# An antibody Fv against a sensory rhodopsin transducer

This site on the Caldicellulosiruptor sensory rhodopsin transducer mixes acidic side chains, lysines and hydrophobic patches across its strands and loops. A binder has to cover the greasy parts without stripping water from charges that then find no partner.

The target sequence is: MKHLGKKVWVIPDGYIPSEGSMSIPGHECLCIVNTGDSDAKVKLTVFFEDREPVESDYFIVKARRTIHTWLNKPELIGGLIIPKEVPYSLVVESDKEIVVQMSRLDTRLGNMALLSVIGFPIE

The starting Fv is: VH: QVQLVQSGAEVKKPGASVKVSCKAFGYTFTNPQVHWVRQAPGQGLEWVGWIDFYDGYTNYAQKFQGRVTMTRDTSISTAYMELSRLRSDDTAVYYCARKPFPESIHDVRDYWGQGTMVTVSS VL: DIQMTQSPSSVSASVGDRVTIACRASQSVDLLVNWYQQRPGKAPQLLIYAADDLVSGVPSRFSGSGSGTDFTLTINSLQPEDFATYYCQQSYSLLRTFGGGTKLEIK

This is the structural model for those sequences.
């Protein structure tokens, strides 16, 4: 199968909530599928309201696989540190076409707030 | 135009501590990791650890855990590495470096300081 | 810790030769291996990022390949300025490790 999707994606609304007190901790999950037959080299850039953008190293989305990676795990996203409870925007760049989605589960204050958004494809 | 300038050579006795500085000049770092690498005379490269310049998060090689402390002062664009309980086998050139990262998917840069010689002798 | 085993430890070669340097990881590191060149008395310089991405300004006679555990740096048609020590480094783990180095000497 060819690589489906685009090489650059933007998710303007990023926010990693504190973990909360429920059995499923709050998180923000980056979802990427690589439908092609070659590994994809992926880089993240995070934009903030009040500081310069920061970039990750490459991480790999293997050929014909998907990831569902919590954004508070720097070892899985090229060493990138994203602070909790700070608004940000996410840019995802890849050398192969991919499809990108982000989901957030917020479990603070004893309820569950869930959102899921497909990334905005650029090129 | 990015330049990393390190503090000067140090001579220390066993049991002492040393603090090496690394000041950044030029453009703002877009990748916040500052890595420390050492090289004993005639030997290969040895990774010591890294610090996230904005967050202060650190990762140390197991060999240095408990003896190394990395800090930074964002107001003067300077990172520090302190190594305590020095031994003669800590004699090395200590480098600071930004980790390699792509400025675009096809353009990657790295930056290294000039190195700081630390000599541990009685 | 991920061990990076580099071979050979040294190689003697002439200008114009083709040289291949190997690097093996103790576990899969995907494509996340960097290659550095260090000339005597100088800080290391990055040559290749993520297995096969040449740094801007690095001559095309340098190439990298491999994935998983086995990686190779190749220098085609050696030039006088290529006589240096070469290191691989894995960047898969937040805890980086270098190979032991390969000293490339003029024959």
């Amino acid at each position: 199968m060819k690589h489906l999707g685009k090489k650059v994606w933007v998710i303007p609304d990023g926010y990693i909530p504190s973990e909360g007190s429920m059995s499923i901790p709050g998180h923000e999950c980056l979802c990427i599928v690589n439908t092609g037959d070659s590994d994809a080299k992926v880089k993240l850039t995070v934009f903030f309201e009040d500081r310069e953008p920061v970039e990750s190293d490459y991480f790999i989305v293997k050929a014909r696989r998907t990831i569902h990676t919590w954004l508070n795990k720097p070892e899985l996203i090229g060493g990138l540190i994203i602070p909790k409870e700070v608004p940000y925007s996410l840019v995802v760049e890849s050398d192969k076409e991919i499809v990108v989605q982000m989901s957030r589960l917020d479990t603070r204050l004893g309820n569950m707030a869930l959102l899921s958004v497909i990334g905005f494809p650029i090129e | 135009q990015v330049q990393l300038v390190q503090s000067g050579a140090e001579v220390k006795k066993p049991g002492a501590s040393v603090k090496v500085s690394c000041k950044a000049f030029g453009y703002t770092f877009t990748n916040p990791q500052v890595h420390w690498v050492r090289q004993a005379p005639g030997q290969g490269l040895e990774w010591v650890g890294w610090i996230d310049f904005y967050d202060g998060y650190t990762n140390y090689a197991q060999k240095f855990q408990g003896r190394v402390t990395m800090t930074r002062d964002t107001s003067i664009s300077t990172a520090y590495m302190e190594l305590s309980r020095l031994r003669s086998d800590d004699t090395a050139v200590y480098y600071c470096a930004r980790k390699p990262f792509p400025e675009s998917i096809h353009d990657v840069r790295d930056y290294w300081g000039q190195g700081t010689m630390v000599t541990v002798s009685s | 810790d991920i061990q990076m085993t580099q071979s050979p430890s040294s190689v003697s070669a002439s200008v114009g030769d083709r040289v291949t340097i190997a690097c093996r990881a103790s576990q899969s590191v995907d494509l996340l291996v960097n290659w550095y060149q260090q000339r005597p008395g100088k800080a290391p310089q990055l040559l290749i990022y993520a297995a096969d991405d040449l740094v801007s300004g690095v001559p095309s006679r340098f190439s990298g390949s491999g994935s998983g555990t086995d990686f190779t740096l190749t220098i085609n048609s050696l030039q006088p300025e290529d006589f240096a020590t070469y290191y691989c480094q894995q960047s898969y783990s937040l805890l980086r490790t270098f190979g032991g180095g390969t000293k490339l000497e003029i024959k």

Every structure and every shift in binding here is computed, not measured. Numbering is sequential along each chain, and binder residues carry the prefix VH or VL. Each variant is made from the running best, initially the starting Fv, and compared with it.

## CDR-H2 and CDR-H3

What does VH D52→L do to binding? It greatly impairs predicted binding, so the start remains the running best. The CDR-H2 aspartate rests against target I81. Leucine might seem a natural partner for isoleucine, but this variant has no dependable modelled placement.

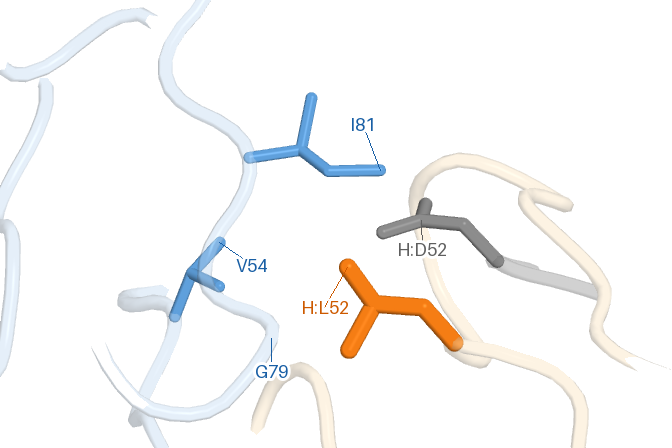
VH D52→L near target V54, G79 and I81, with the old side chain gray, the new one orange and target residues blue. The close-ups each come from a single predicted structure, whose polar contacts are dashed; only those that persist from model to model count as bonds in the text.

In which direction does VH D52→N move binding? Sharply downward, in the prediction, and the aspartate stays. Asparagine keeps roughly the same shape without the charge, yet the complex again becomes uncertain. Both replacements are neutral, suggesting that the charge matters, although the contact with target I81 does not explain why.

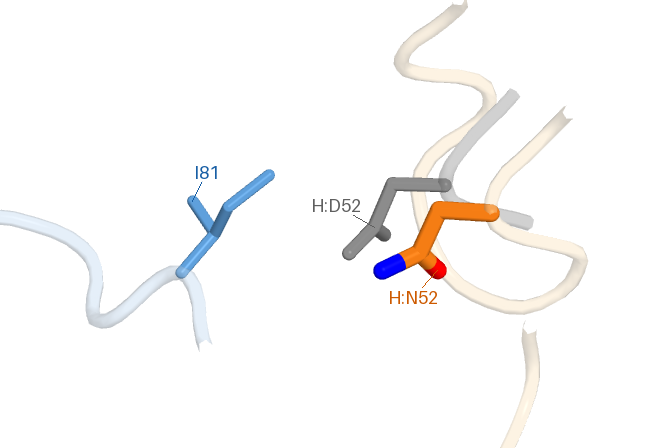
VH D52→N beside target I81.

Does VH I105→M enhance affinity over the running best? Yes, predicted affinity rises greatly, and the change is carried forward. In CDR-H3, isoleucine contacts target Y58, S94 and D95, with a backbone hydrogen bond to Y58. Methionine lies against target E93 instead, while VH Q33 gains a hydrogen bond to target D57. The flexible, unbranched side chain may let the loop settle better, but the contacts alone do not explain so large a gain.

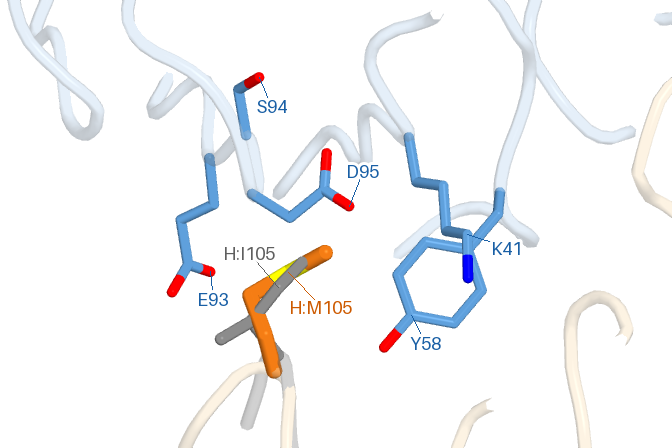
VH I105→M among target K41, Y58, E93, S94 and D95.

How does VH Y57→K affect binding? It severely weakens modelled binding and is dropped. The CDR-H2 tyrosine covers target P74 and I81, whereas the lysine variant cannot be placed reliably. A broad ring probably suits these nonpolar residues better than a flexible, charged chain.

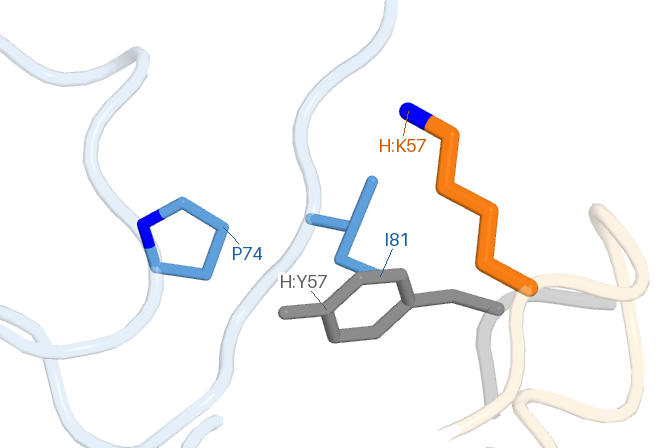
VH Y57→K near target P74 and I81.

Which way does binding shift with VH K99→N? Steeply downward, by computation, so lysine is retained. This CDR-H3 residue only grazes target D57 in the running best, yet asparagine leaves the binding geometry unresolved. Attraction between opposite charges may matter even without close contact.

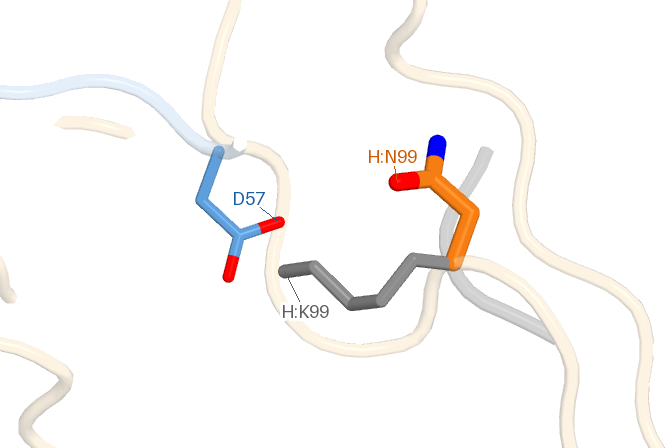
VH K99→N near target D57, laid onto the earlier design's pose.

## CDR-L1, CDR-H1 and CDR-L3

Is affinity enhanced by VL L31→Y? No, it is predicted to be much diminished, and leucine stays. This CDR-L1 side chain fits against target K41 and I60. Tyrosine may be too bulky there, though no trustworthy structure is available to confirm a clash.

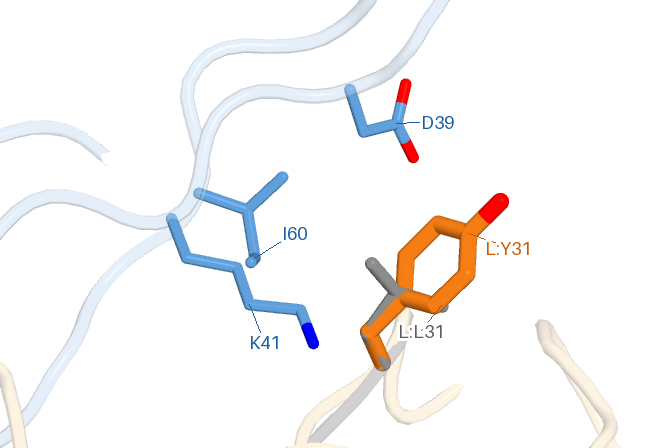
VL L31→Y near target D39, K41 and I60, overlaid on the earlier pose.

What is the effect of VH Q33→N? It strongly impairs computed binding and is discarded. The CDR-H1 glutamine hydrogen-bonds to target D57. Asparagine offers the same amide one carbon shorter and may not reach, although its position in the complex is uncertain.

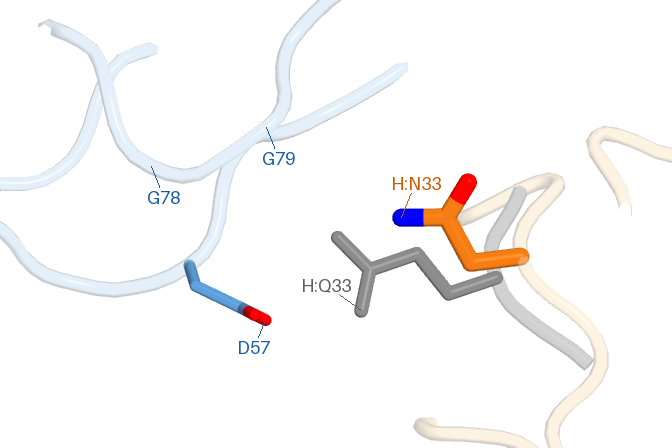
VH Q33→N near target D57, G78 and G79, overlaid on the earlier pose.

Does binding move up or down with VL L32→D? Far down, as modelled, leaving the running best unchanged. Leucine sits against target Y58 and I60, and the aspartate variant finds no convincing arrangement. Burying a carboxylate on that hydrophobic patch would probably be costly.

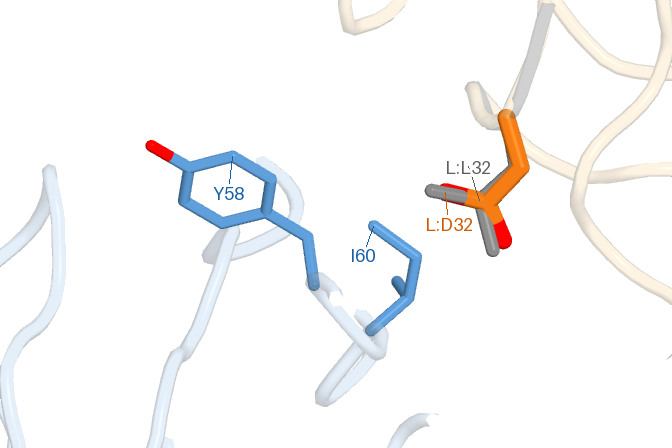
VL L32→D near target Y58 and I60, overlaid on the earlier pose.

Does VL D30→L improve affinity? No, expected affinity falls sharply, and the change is dropped. Aspartate touches target I60 and forms a salt bridge with target K62. Leucine cannot supply that charge pairing, which may be why its complex is poorly defined.

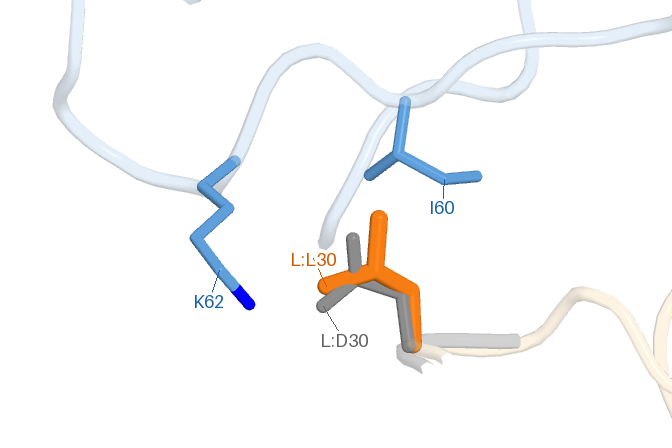
VL D30→L near target I60 and K62, overlaid on the earlier pose.

What does VH P32→L do to binding? It greatly weakens predicted binding, so proline remains. Proline contacts target V54 and restricts the CDR-H1 backbone. The leucine variant has no reliable placement, so loop shape may count for more here than hydrophobic bulk.

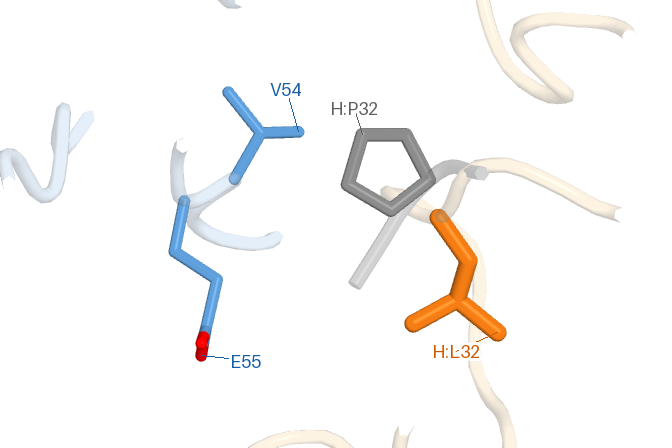
VH P32→L near target V54 and E55, overlaid on the earlier pose.

In which direction does VL L94→I take binding? Sharply downward in the model, and leucine is kept. In CDR-L3, leucine leans on target E75, while its isomer leaves the docking uncertain. Moving the branch next to the backbone may disturb a shape-sensitive fit.

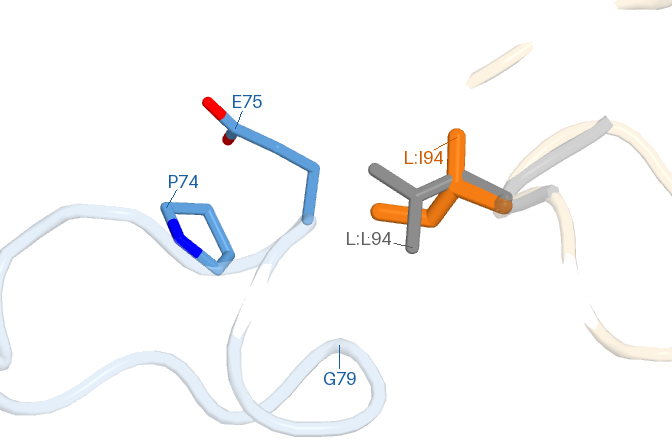
VL L94→I near target P74, E75 and G79, overlaid on the earlier pose.

Does VL D30→Y bind more tightly than the running best? No, it is predicted to bind far more weakly and is set aside. No clear complex emerges. Like leucine, tyrosine lacks the charge that pairs with target K62, suggesting a shared cause.

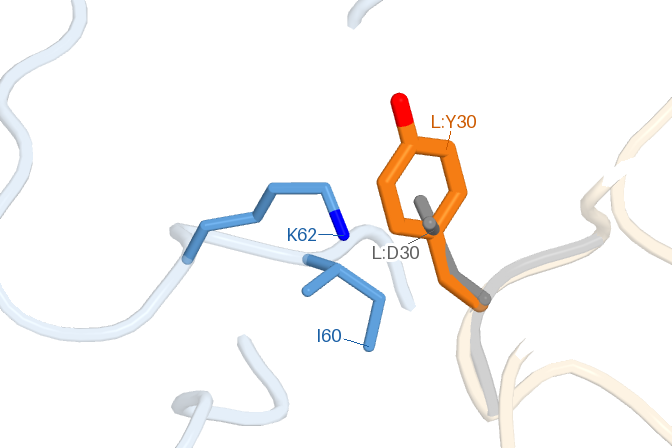
VL D30→Y near target I60 and K62, overlaid on the earlier pose.

## Around target I81, E75, E55 and K62

How does VH D55→V affect binding? It enhances predicted binding and joins VH M105 in the running best. Both side chains contact target I81 from CDR-H2, but valine offers a nonpolar surface that is probably cheaper to bury. VH M105 also gains contact with target S94.

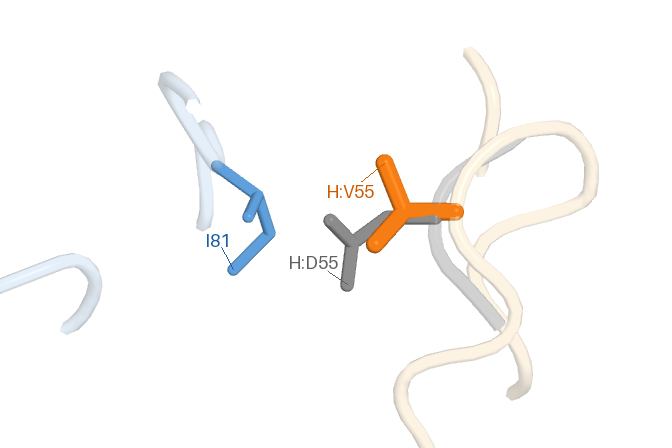
VH D55→V beside target I81.

Which way does VL L94→Q move binding? Far downward, by computation, so leucine stays. Glutamine still touches target E75, and VH T28 gains contact with target E52. However, VH Q33 loses its hydrogen bond to target D57, and VH V108 leaves target Y58. These distant effects suggest that the Fv shifts on the target.

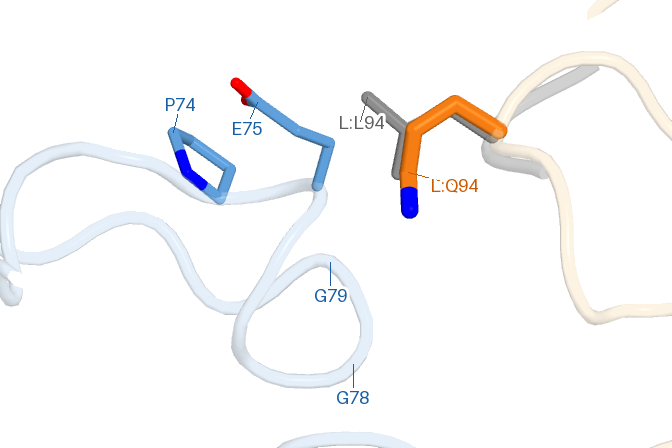
VL L94→Q near target P74, E75, G78 and G79.

Does VH P100→Y enhance affinity? Yes, modelled affinity rises greatly, making this the running best. Proline has no persistent target contact, and tyrosine only brushes target E55. Its neighbour VH F101, however, gains a backbone hydrogen bond to target E55 and contact with target Y58, while VH M105 reaches target K41.

In exchange, hydrogen bonds from VH T30 to target E55 and from VH Q33 to target D57 disappear, as does the contact of VH V108 with target Y58. Replacing proline plausibly frees CDR-H3 to fit better, so the benefit may be mostly indirect.

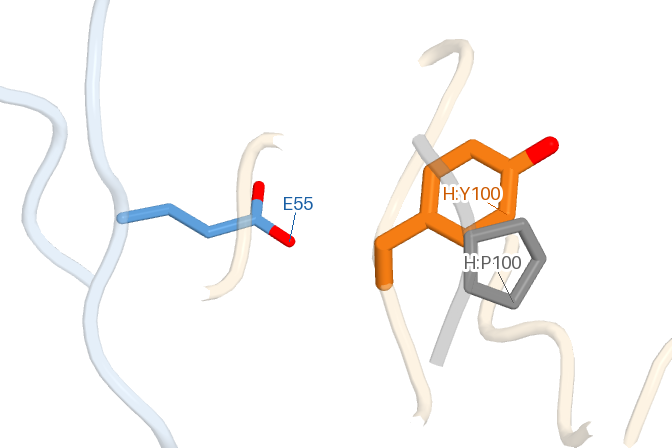
VH P100→Y beside target E55.

What is the effect of VL D30→I? It impairs predicted binding and is not kept. Isoleucine touches target I60 and K62, but the salt bridge is gone, and VH Y54 loses contact with target V54. As with leucine and tyrosine, nonpolar surface appears not to compensate for the missing charge.

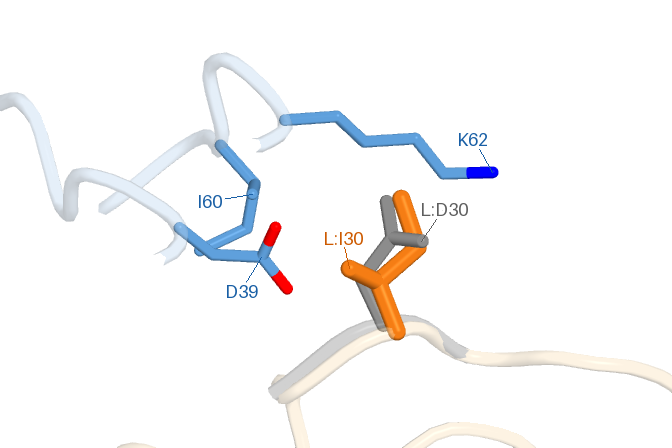
VL D30→I near target D39, I60 and K62.

Does binding rise or fall with VL L94→Y? It falls in the prediction, and the running best stands. Tyrosine extends the contact from target E75 to P74 and G79 and hydrogen-bonds to the E75 backbone, while VH P32 gains contact with target V54. Yet VH W50 leaves target G79, VH Y54 leaves target V54, and VL Y49 loses its hydrogen bond to the target Y58 backbone. The ring may make its contacts at the expense of the wider fit.

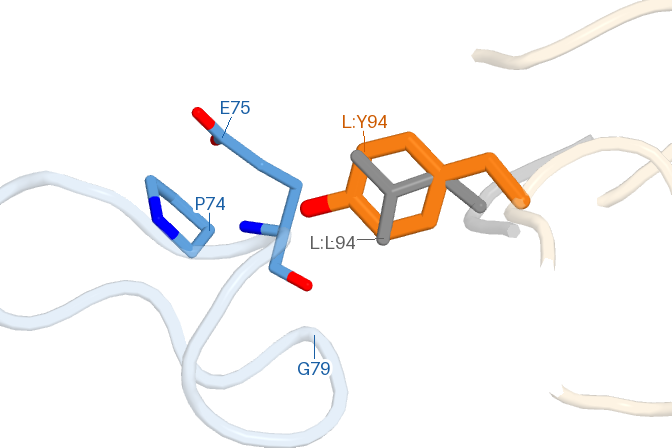
VL L94→Y near target P74, E75 and G79.

## The whole interface

The best design combines VH I105→M, VH D55→V and VH P100→Y. It has a confidently modelled interface and is predicted to bind far better than the start.

Its sequence is: VH: QVQLVQSGAEVKKPGASVKVSCKAFGYTFTNPQVHWVRQAPGQGLEWVGWIDFYVGYTNYAQKFQGRVTMTRDTSISTAYMELSRLRSDDTAVYYCARKYFPESMHDVRDYWGQGTMVTVSS VL: DIQMTQSPSSVSASVGDRVTIACRASQSVDLLVNWYQQRPGKAPQLLIYAADDLVSGVPSRFSGSGSGTDFTLTINSLQPEDFATYYCQQSYSLLRTFGGGTKLEIK

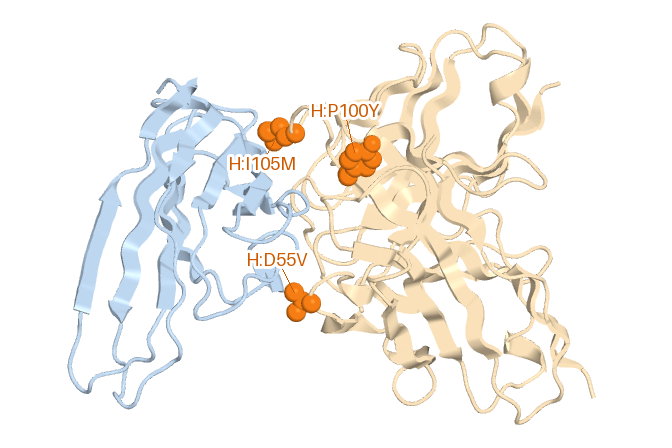
The final complex, with the target pale blue, the binder pale orange and side chains that differ from the start as orange spheres.

The predictions favor hydrophobic cover for target Y58 and I60. Flexible VH M105 lies among target K41 to K43, Y58 and E93 to D95, while aromatic VH F101 meets target K43, E55 and Y58, apparently helped by tyrosine in place of proline at VH 100. VL L31 and VL L32 cover target I60, and VH V55 and VH Y57 cover target I81.

Around these patches, the predictions favor complementary charges: VL D30 with target K62, VL D52 and VL D53 with target K41, and VL R96 with target D57. They argue against removing the charge from VL D30, VH D52 or VH K99, adding one at VL L32 or VH Y57, enlarging VL L31, shortening VH Q33, or replacing VH P32 or VL L94, even when the new side chain makes more contacts of its own.